# Fitting a nanobody to the helical surface of SdhE

The site on SdhE, an FAD assembly factor from Pseudomonadota, posed a problem of mixed chemistry. Its helices presented small nonpolar side chains among amides, histidines and acids, so a binder had to cover hydrophobic patches while accommodating their polar neighbours. All binding effects described here were estimated from computed structures, and none was tested by experiment.

Target sequence: MINHDDHNRMRWASRRGLLELDLFLEDFVANAYPALGDDMKALYKQLMGEADQDLFEWLMGRSQPDESLKPIVEVIRVHKKAQGRL

Starting nanobody: EVQLVESGGGVVQPGGSLRLSCAASGFTVDDAFMYWYRQAAGIERELIASILSAEYISYVDSVKGRFTISRDNSENTMYLQMNSLRAEDTGLYYCAAIVIRKRSGRRWKVNLYWGQGTLVTVSS

Each mutant was made from, and compared with, the baseline, meaning the best design up to that point. All mutations were in the nanobody, and residues of SdhE are marked as the target's.

## CDR3 and CDR2 against the helices

L112R replaced a CDR3 leucine that rested on target V78. Predicted binding was reduced. The mutant could not be placed reliably, but a charged side chain was probably a poor partner for valine.

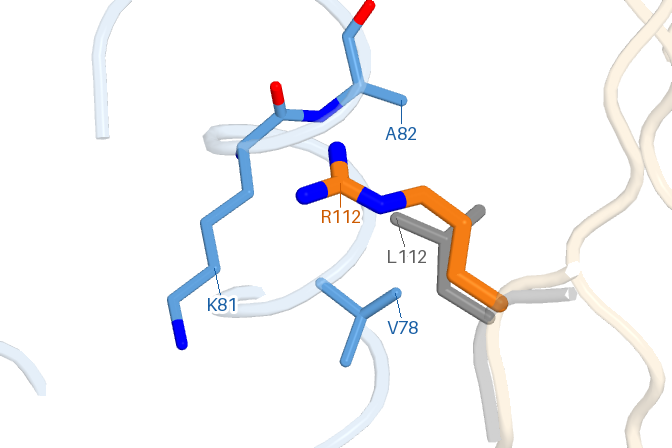
L112R near target V78, K81 and A82, with the old side chain gray, the new one orange and target residues blue. Each close-up shows one of several predicted models, with close polar atoms joined by dashes; the discussion ignores those that don't recur across predictions.

In CDR2, Y56V removed a ring lying against target N31 and P34. Predicted binding was essentially unchanged, and tyrosine stayed. Valine touched target P34 and A35, while binder S53 and E55 reached target A35 and M1, respectively, perhaps offsetting lost packing on target N31.

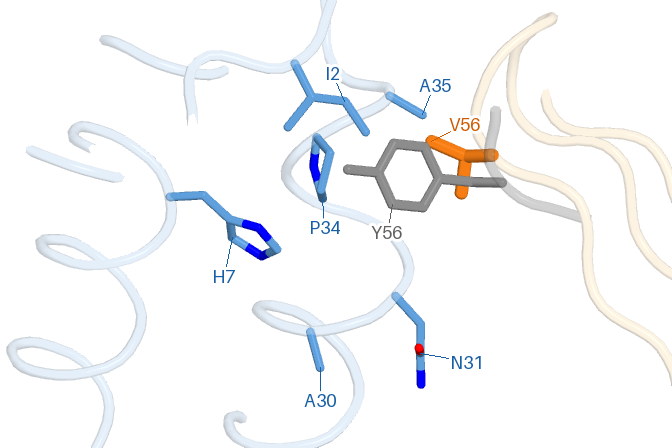
Y56V beside target N31, P34 and A35.

I98W enlarged a CDR3 residue seated against target V78 and H79. Predicted affinity fell sharply. No dependable binding geometry emerged, possibly because the indole was too bulky to fit against the helix.

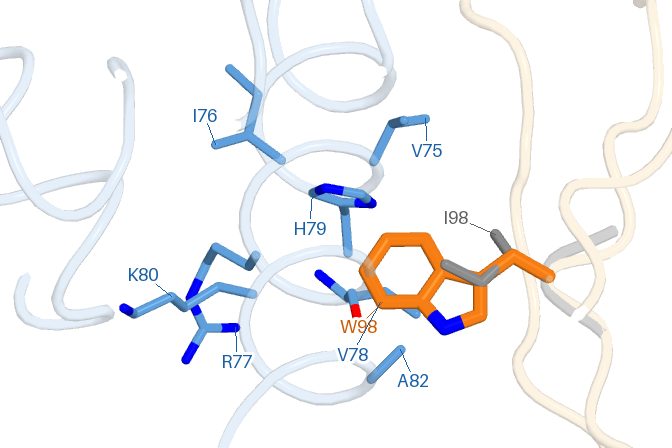
I98W laid onto the earlier design's pose, near target V75, V78 and H79.

## CDR1 and CDR2 around target A32

F33W altered the CDR1 phenylalanine that covered target A32 and A35. The modelled interaction got weaker. Tryptophan additionally reached target F28, L36 and V75, but binder Y35 lost its hydrogen bond to target H79, and binder I98 its packing there. The larger ring may have made room at its neighbours' expense.

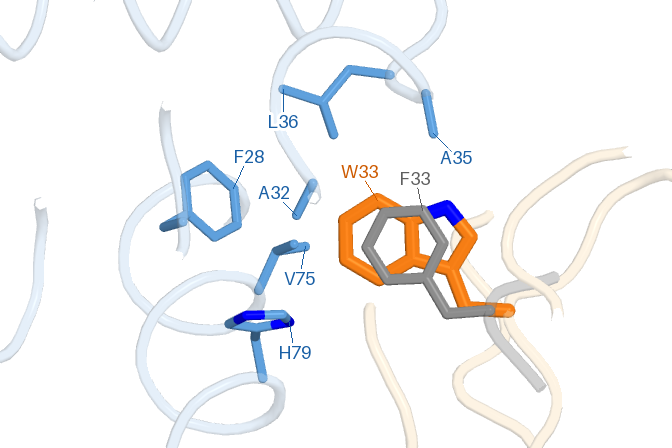
F33W among target F28, A32, A35, L36 and V75.

F33L put an aliphatic side chain in place of the same ring over target A32 and A35. The predicted effect was negative. The mutant's placement was uncertain, though leucine plausibly covered the alanines less well than a flat ring.

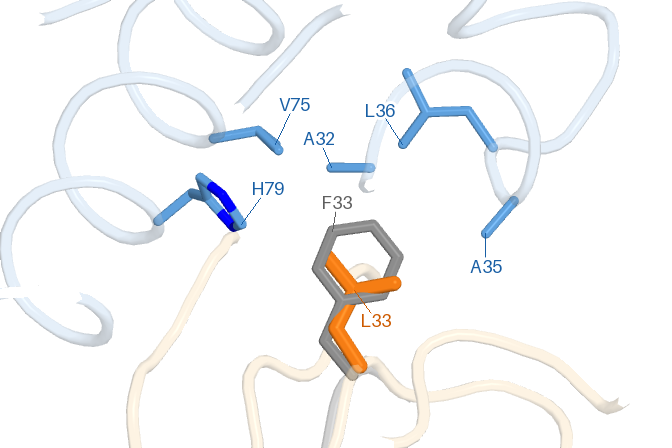
F33L near target A32, A35 and L36.

F33L/Y56L exchanged two rings at once, one on target A32 and A35, the other on target N31 and P34. Predicted binding was much weaker, with no well-defined complex. The loss exceeded that of F33L alone, suggesting that binder Y56 mattered more once CDR1 was compromised.

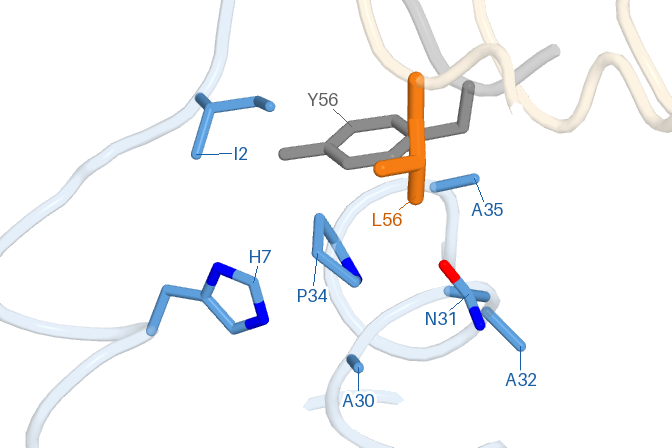
The Y56L mutation of the pair, near target N31, P34 and A35.

L52S shortened the CDR2 leucine lying on target N31 and A32. Predicted binding was greatly reduced. The model settled on no clear arrangement, and serine was probably too small to replace the leucine's packing.

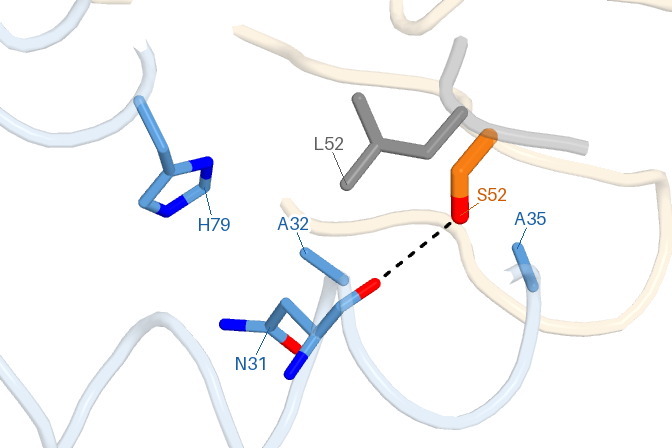
L52S beside target N31, A32 and H79.

## CDR3 around target P71 and V75, with CDR2

V110I added one carbon to a CDR3 side chain touching target E74, V75 and V78. Predicted affinity rose markedly, and this mutant became the baseline. Isoleucine kept those contacts and reached target P71, while binder Y56 gained target H7. The extra carbon likely filled space along the helix while preserving valine's branched shape.

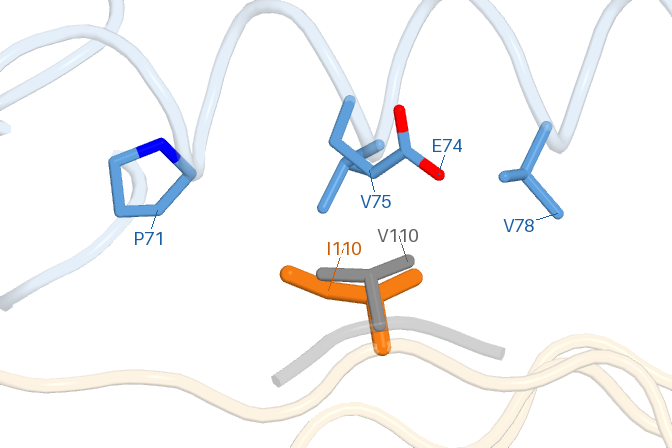
V110I against target P71, E74, V75 and V78.

L52I/I100Q changed a leucine that now touched target N31, A32 and H79, together with a CDR3 isoleucine on target V75. The predicted effect was strongly negative, and the binding geometry was unresolved. Altered branching at 52, a polar amide facing valine at 100, or both could have been responsible.

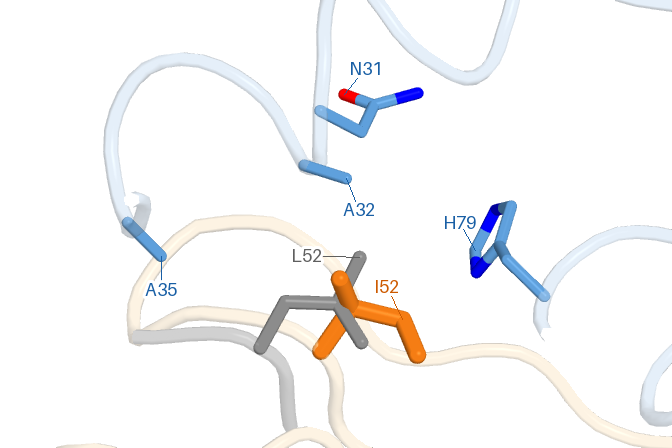
The L52I mutation of the pair, near target N31, A32 and H79.

W108M replaced the CDR3 indole spanning target D39, M40 and P71. Predicted binding was weaker. Methionine found no lasting contact, and the salt bridge from binder K102 to target D39 disappeared. New contacts elsewhere, including a bridge from binder E44 to target R85, apparently did not compensate.

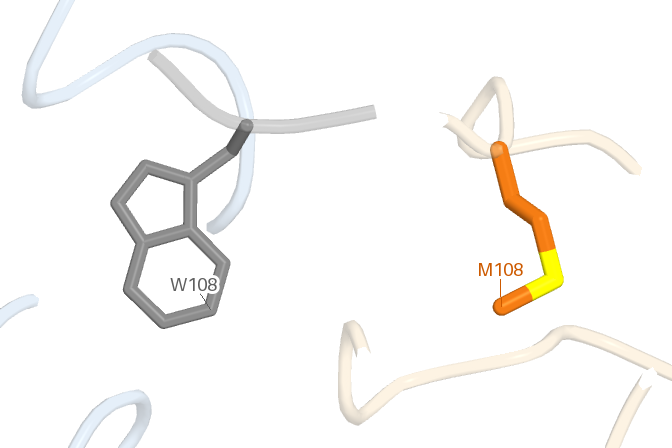
W108M, with the old binder laid onto the new pose and no target residue close enough to draw.

W108L substituted leucine for that same indole on target D39, M40 and P71. Predicted affinity fell. Leucine also failed to engage the target steadily, and binder K102 again lost its salt bridge. Hydrophobicity alone seemed insufficient: tryptophan's breadth probably held this part of the loop against the target.

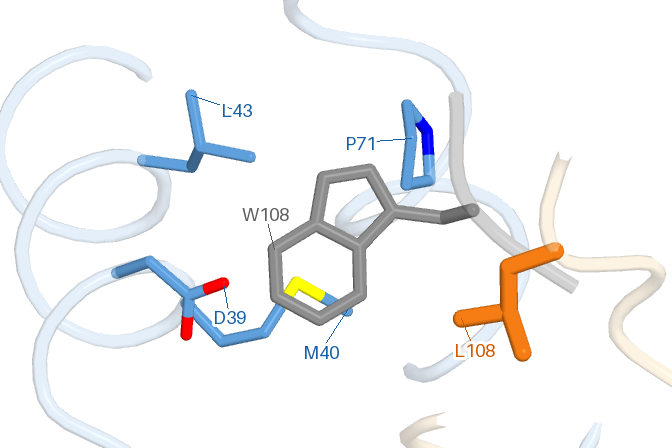
W108L near target D39, M40, L43 and P71.

## The CDR1 rings and the interface rim

F33S/Y35L removed two CDR1 rings. The first lay on target A32, A35 and L36, while the second touched target H79 and A82 and hydrogen-bonded to the histidine. The modelled interaction got far weaker, leaving no trustworthy orientation. Lost aromatic packing was a likely cause, although the two mutations' shares could not be separated.

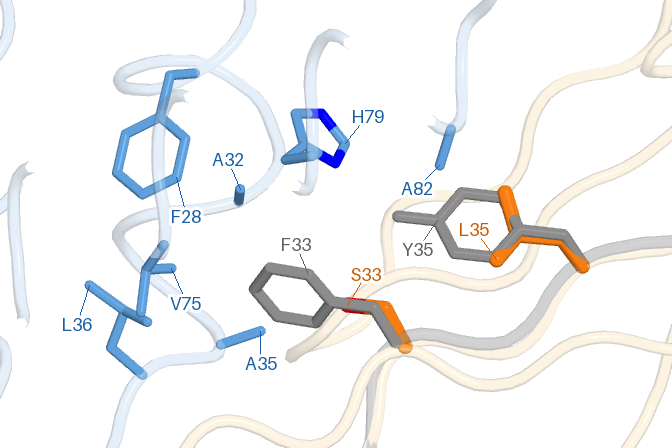
F33S/Y35L laid onto the earlier design's pose, near target A32, A35, H79 and A82.

Y56L, now on its own, replaced the tyrosine contacting target H7, N31 and P34. The predicted effect was about neutral, so the baseline was kept. Leucine lay against target I2, N31, P34 and A35. As with valine, alternative packing seemed able to stand in for the ring.

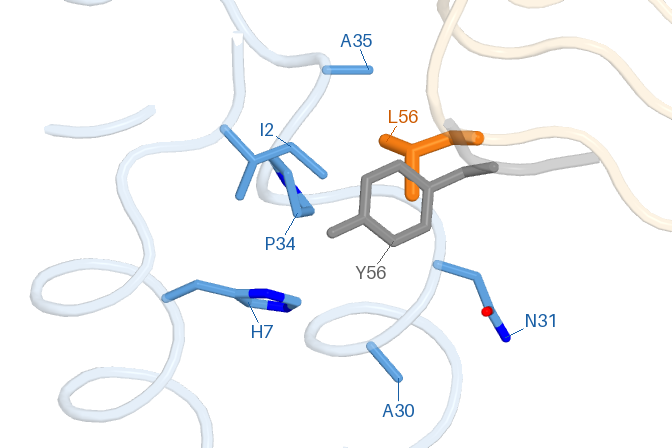
Y56L among target I2, N31, P34 and A35.

R103L/K109S removed two positive charges from CDR3, at positions with no persistent target contact. Predicted binding was improved, and both mutations were carried forward. Neither new residue engaged the target steadily, so the contacts did not explain the gain.

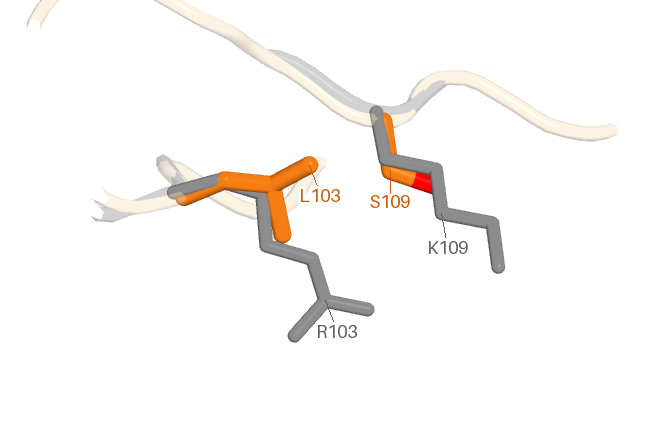
R103L/K109S, with no target residue near enough to be drawn.

## The CDR2 face and neighbouring loops

L52N/I110Y placed an amide where leucine met target N31, A32 and H79, and a ring where isoleucine met target P71, E74, V75 and V78. Predicted affinity dropped steeply, and the complex could not be modelled with confidence. Asparagine may have offered too little packing, or tyrosine too much bulk.

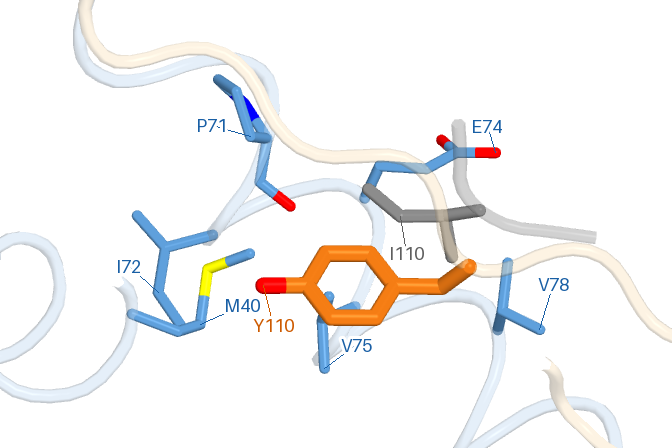
The I110Y mutation of the pair, laid onto the earlier design's pose near target P71, E74, V75 and V78.

L52Y introduced a phenol in place of the leucine on target N31, A32 and H79. Predicted binding was stronger, and the mutation joined the baseline. Tyrosine kept that packing and hydrogen-bonded to target H79 and Q83. Binder Y35 gave up its contacts with target H79, while binder Y56 gained a hydrogen bond to target H7. A ring tipped with a hydroxyl likely suited this boundary between nonpolar and polar surface.

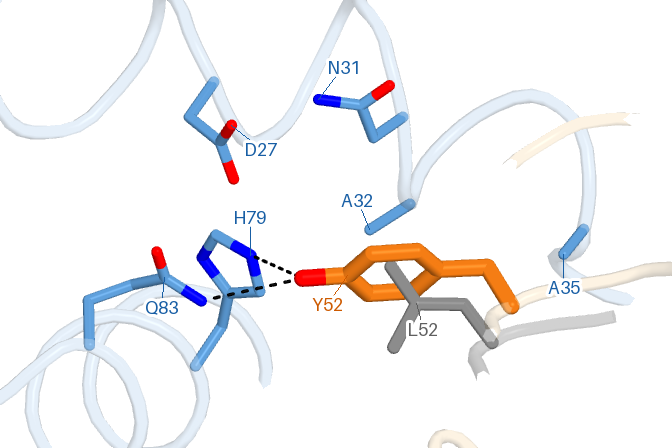
L52Y among target N31, A32, H79 and Q83.

F33I exchanged the CDR1 ring on target A32, A35 and L36 for a beta-branched side chain. The predicted effect was large and negative. Isoleucine only grazed target A32. Taken with the leucine and tryptophan mutants, this suggested that phenylalanine had enough reach without excess bulk.

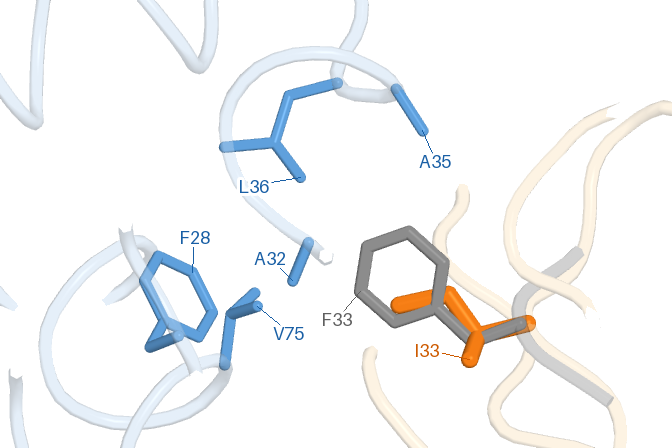
F33I near target A32, A35 and L36.

Y56W/I100V enlarged the tyrosine that lay on target I2, H7, N31 and P34 and hydrogen-bonded to the histidine, and it trimmed the isoleucine on target V75. Predicted binding was severely reduced. Tryptophan retained only packing on target H7 and P34, while valine still touched target V75. A poorer ring fit, thinner hydrophobic coverage or both might have accounted for the loss.

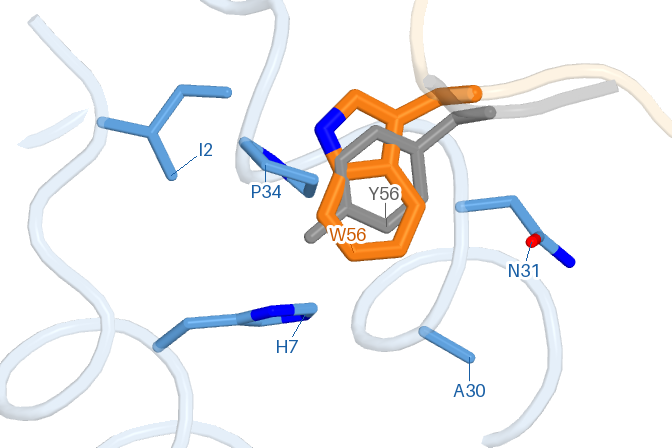
The Y56W mutation of the pair, near target I2, H7, N31 and P34.

Y52L/Y56V replaced two CDR2 tyrosines, the first hydrogen-bonded to target H79 and Q83, the second to target H7. The modelled interaction got much weaker. Leucine touched only target A32, and valine target P34 and A35, although binder Y35 regained target H79. Reversing L52Y probably explained part of the loss, and Y56V, neutral earlier, may have cost more now that it removed a hydrogen bond.

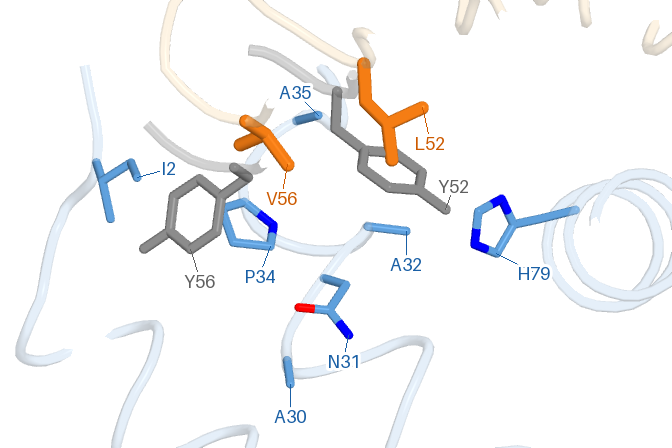
Y52L/Y56V near target N31, A32, P34, A35 and H79.

## The interface as a whole

The best design carried L52Y/R103L/K109S/V110I. Its interface was modelled with confidence, and its predicted binding was far stronger than that of the starting nanobody.

Its sequence: EVQLVESGGGVVQPGGSLRLSCAASGFTVDDAFMYWYRQAAGIERELIASIYSAEYISYVDSVKGRFTISRDNSENTMYLQMNSLRAEDTGLYYCAAIVIRKLSGRRWSINLYWGQGTLVTVSS

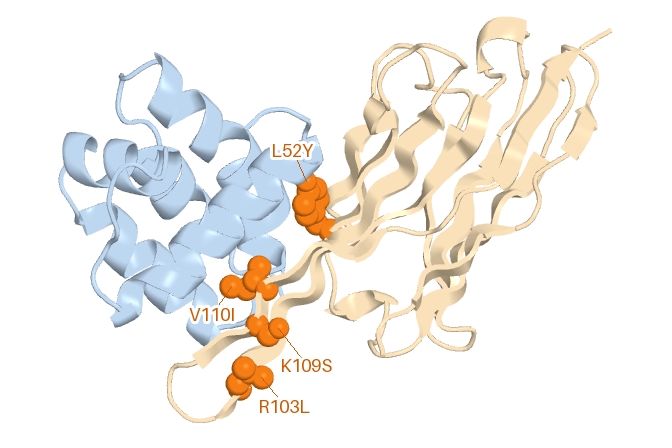
The whole final complex, with the target pale blue, the binder pale orange and side chains that differ from the start as orange spheres.

The predictions favored a closely fitted hydrophobic strip in CDR3, with isoleucines at 98, 100 and 110 along the target helix bearing V75 and V78. Beside it they favored a broad tryptophan at 108, accompanied by the salt bridge from binder K102 to target D39. The other loops did best with phenylalanine at 33 over the target's alanines and tyrosine at 52, which both packed and hydrogen-bonded to target H79 and Q83. Binder position 56 accepted smaller aliphatic residues as single mutations in earlier baselines, but tyrosine remained the safer choice in combinations.

The models argued against a larger or nonaromatic residue at 33, a small polar one at 52, great bulk at 98, a slimmer side chain at 108 and arginine at 112. Added size was favored where it extended the existing packing or brought a hydroxyl to polar partners, but touching more of the target did not by itself improve predicted binding.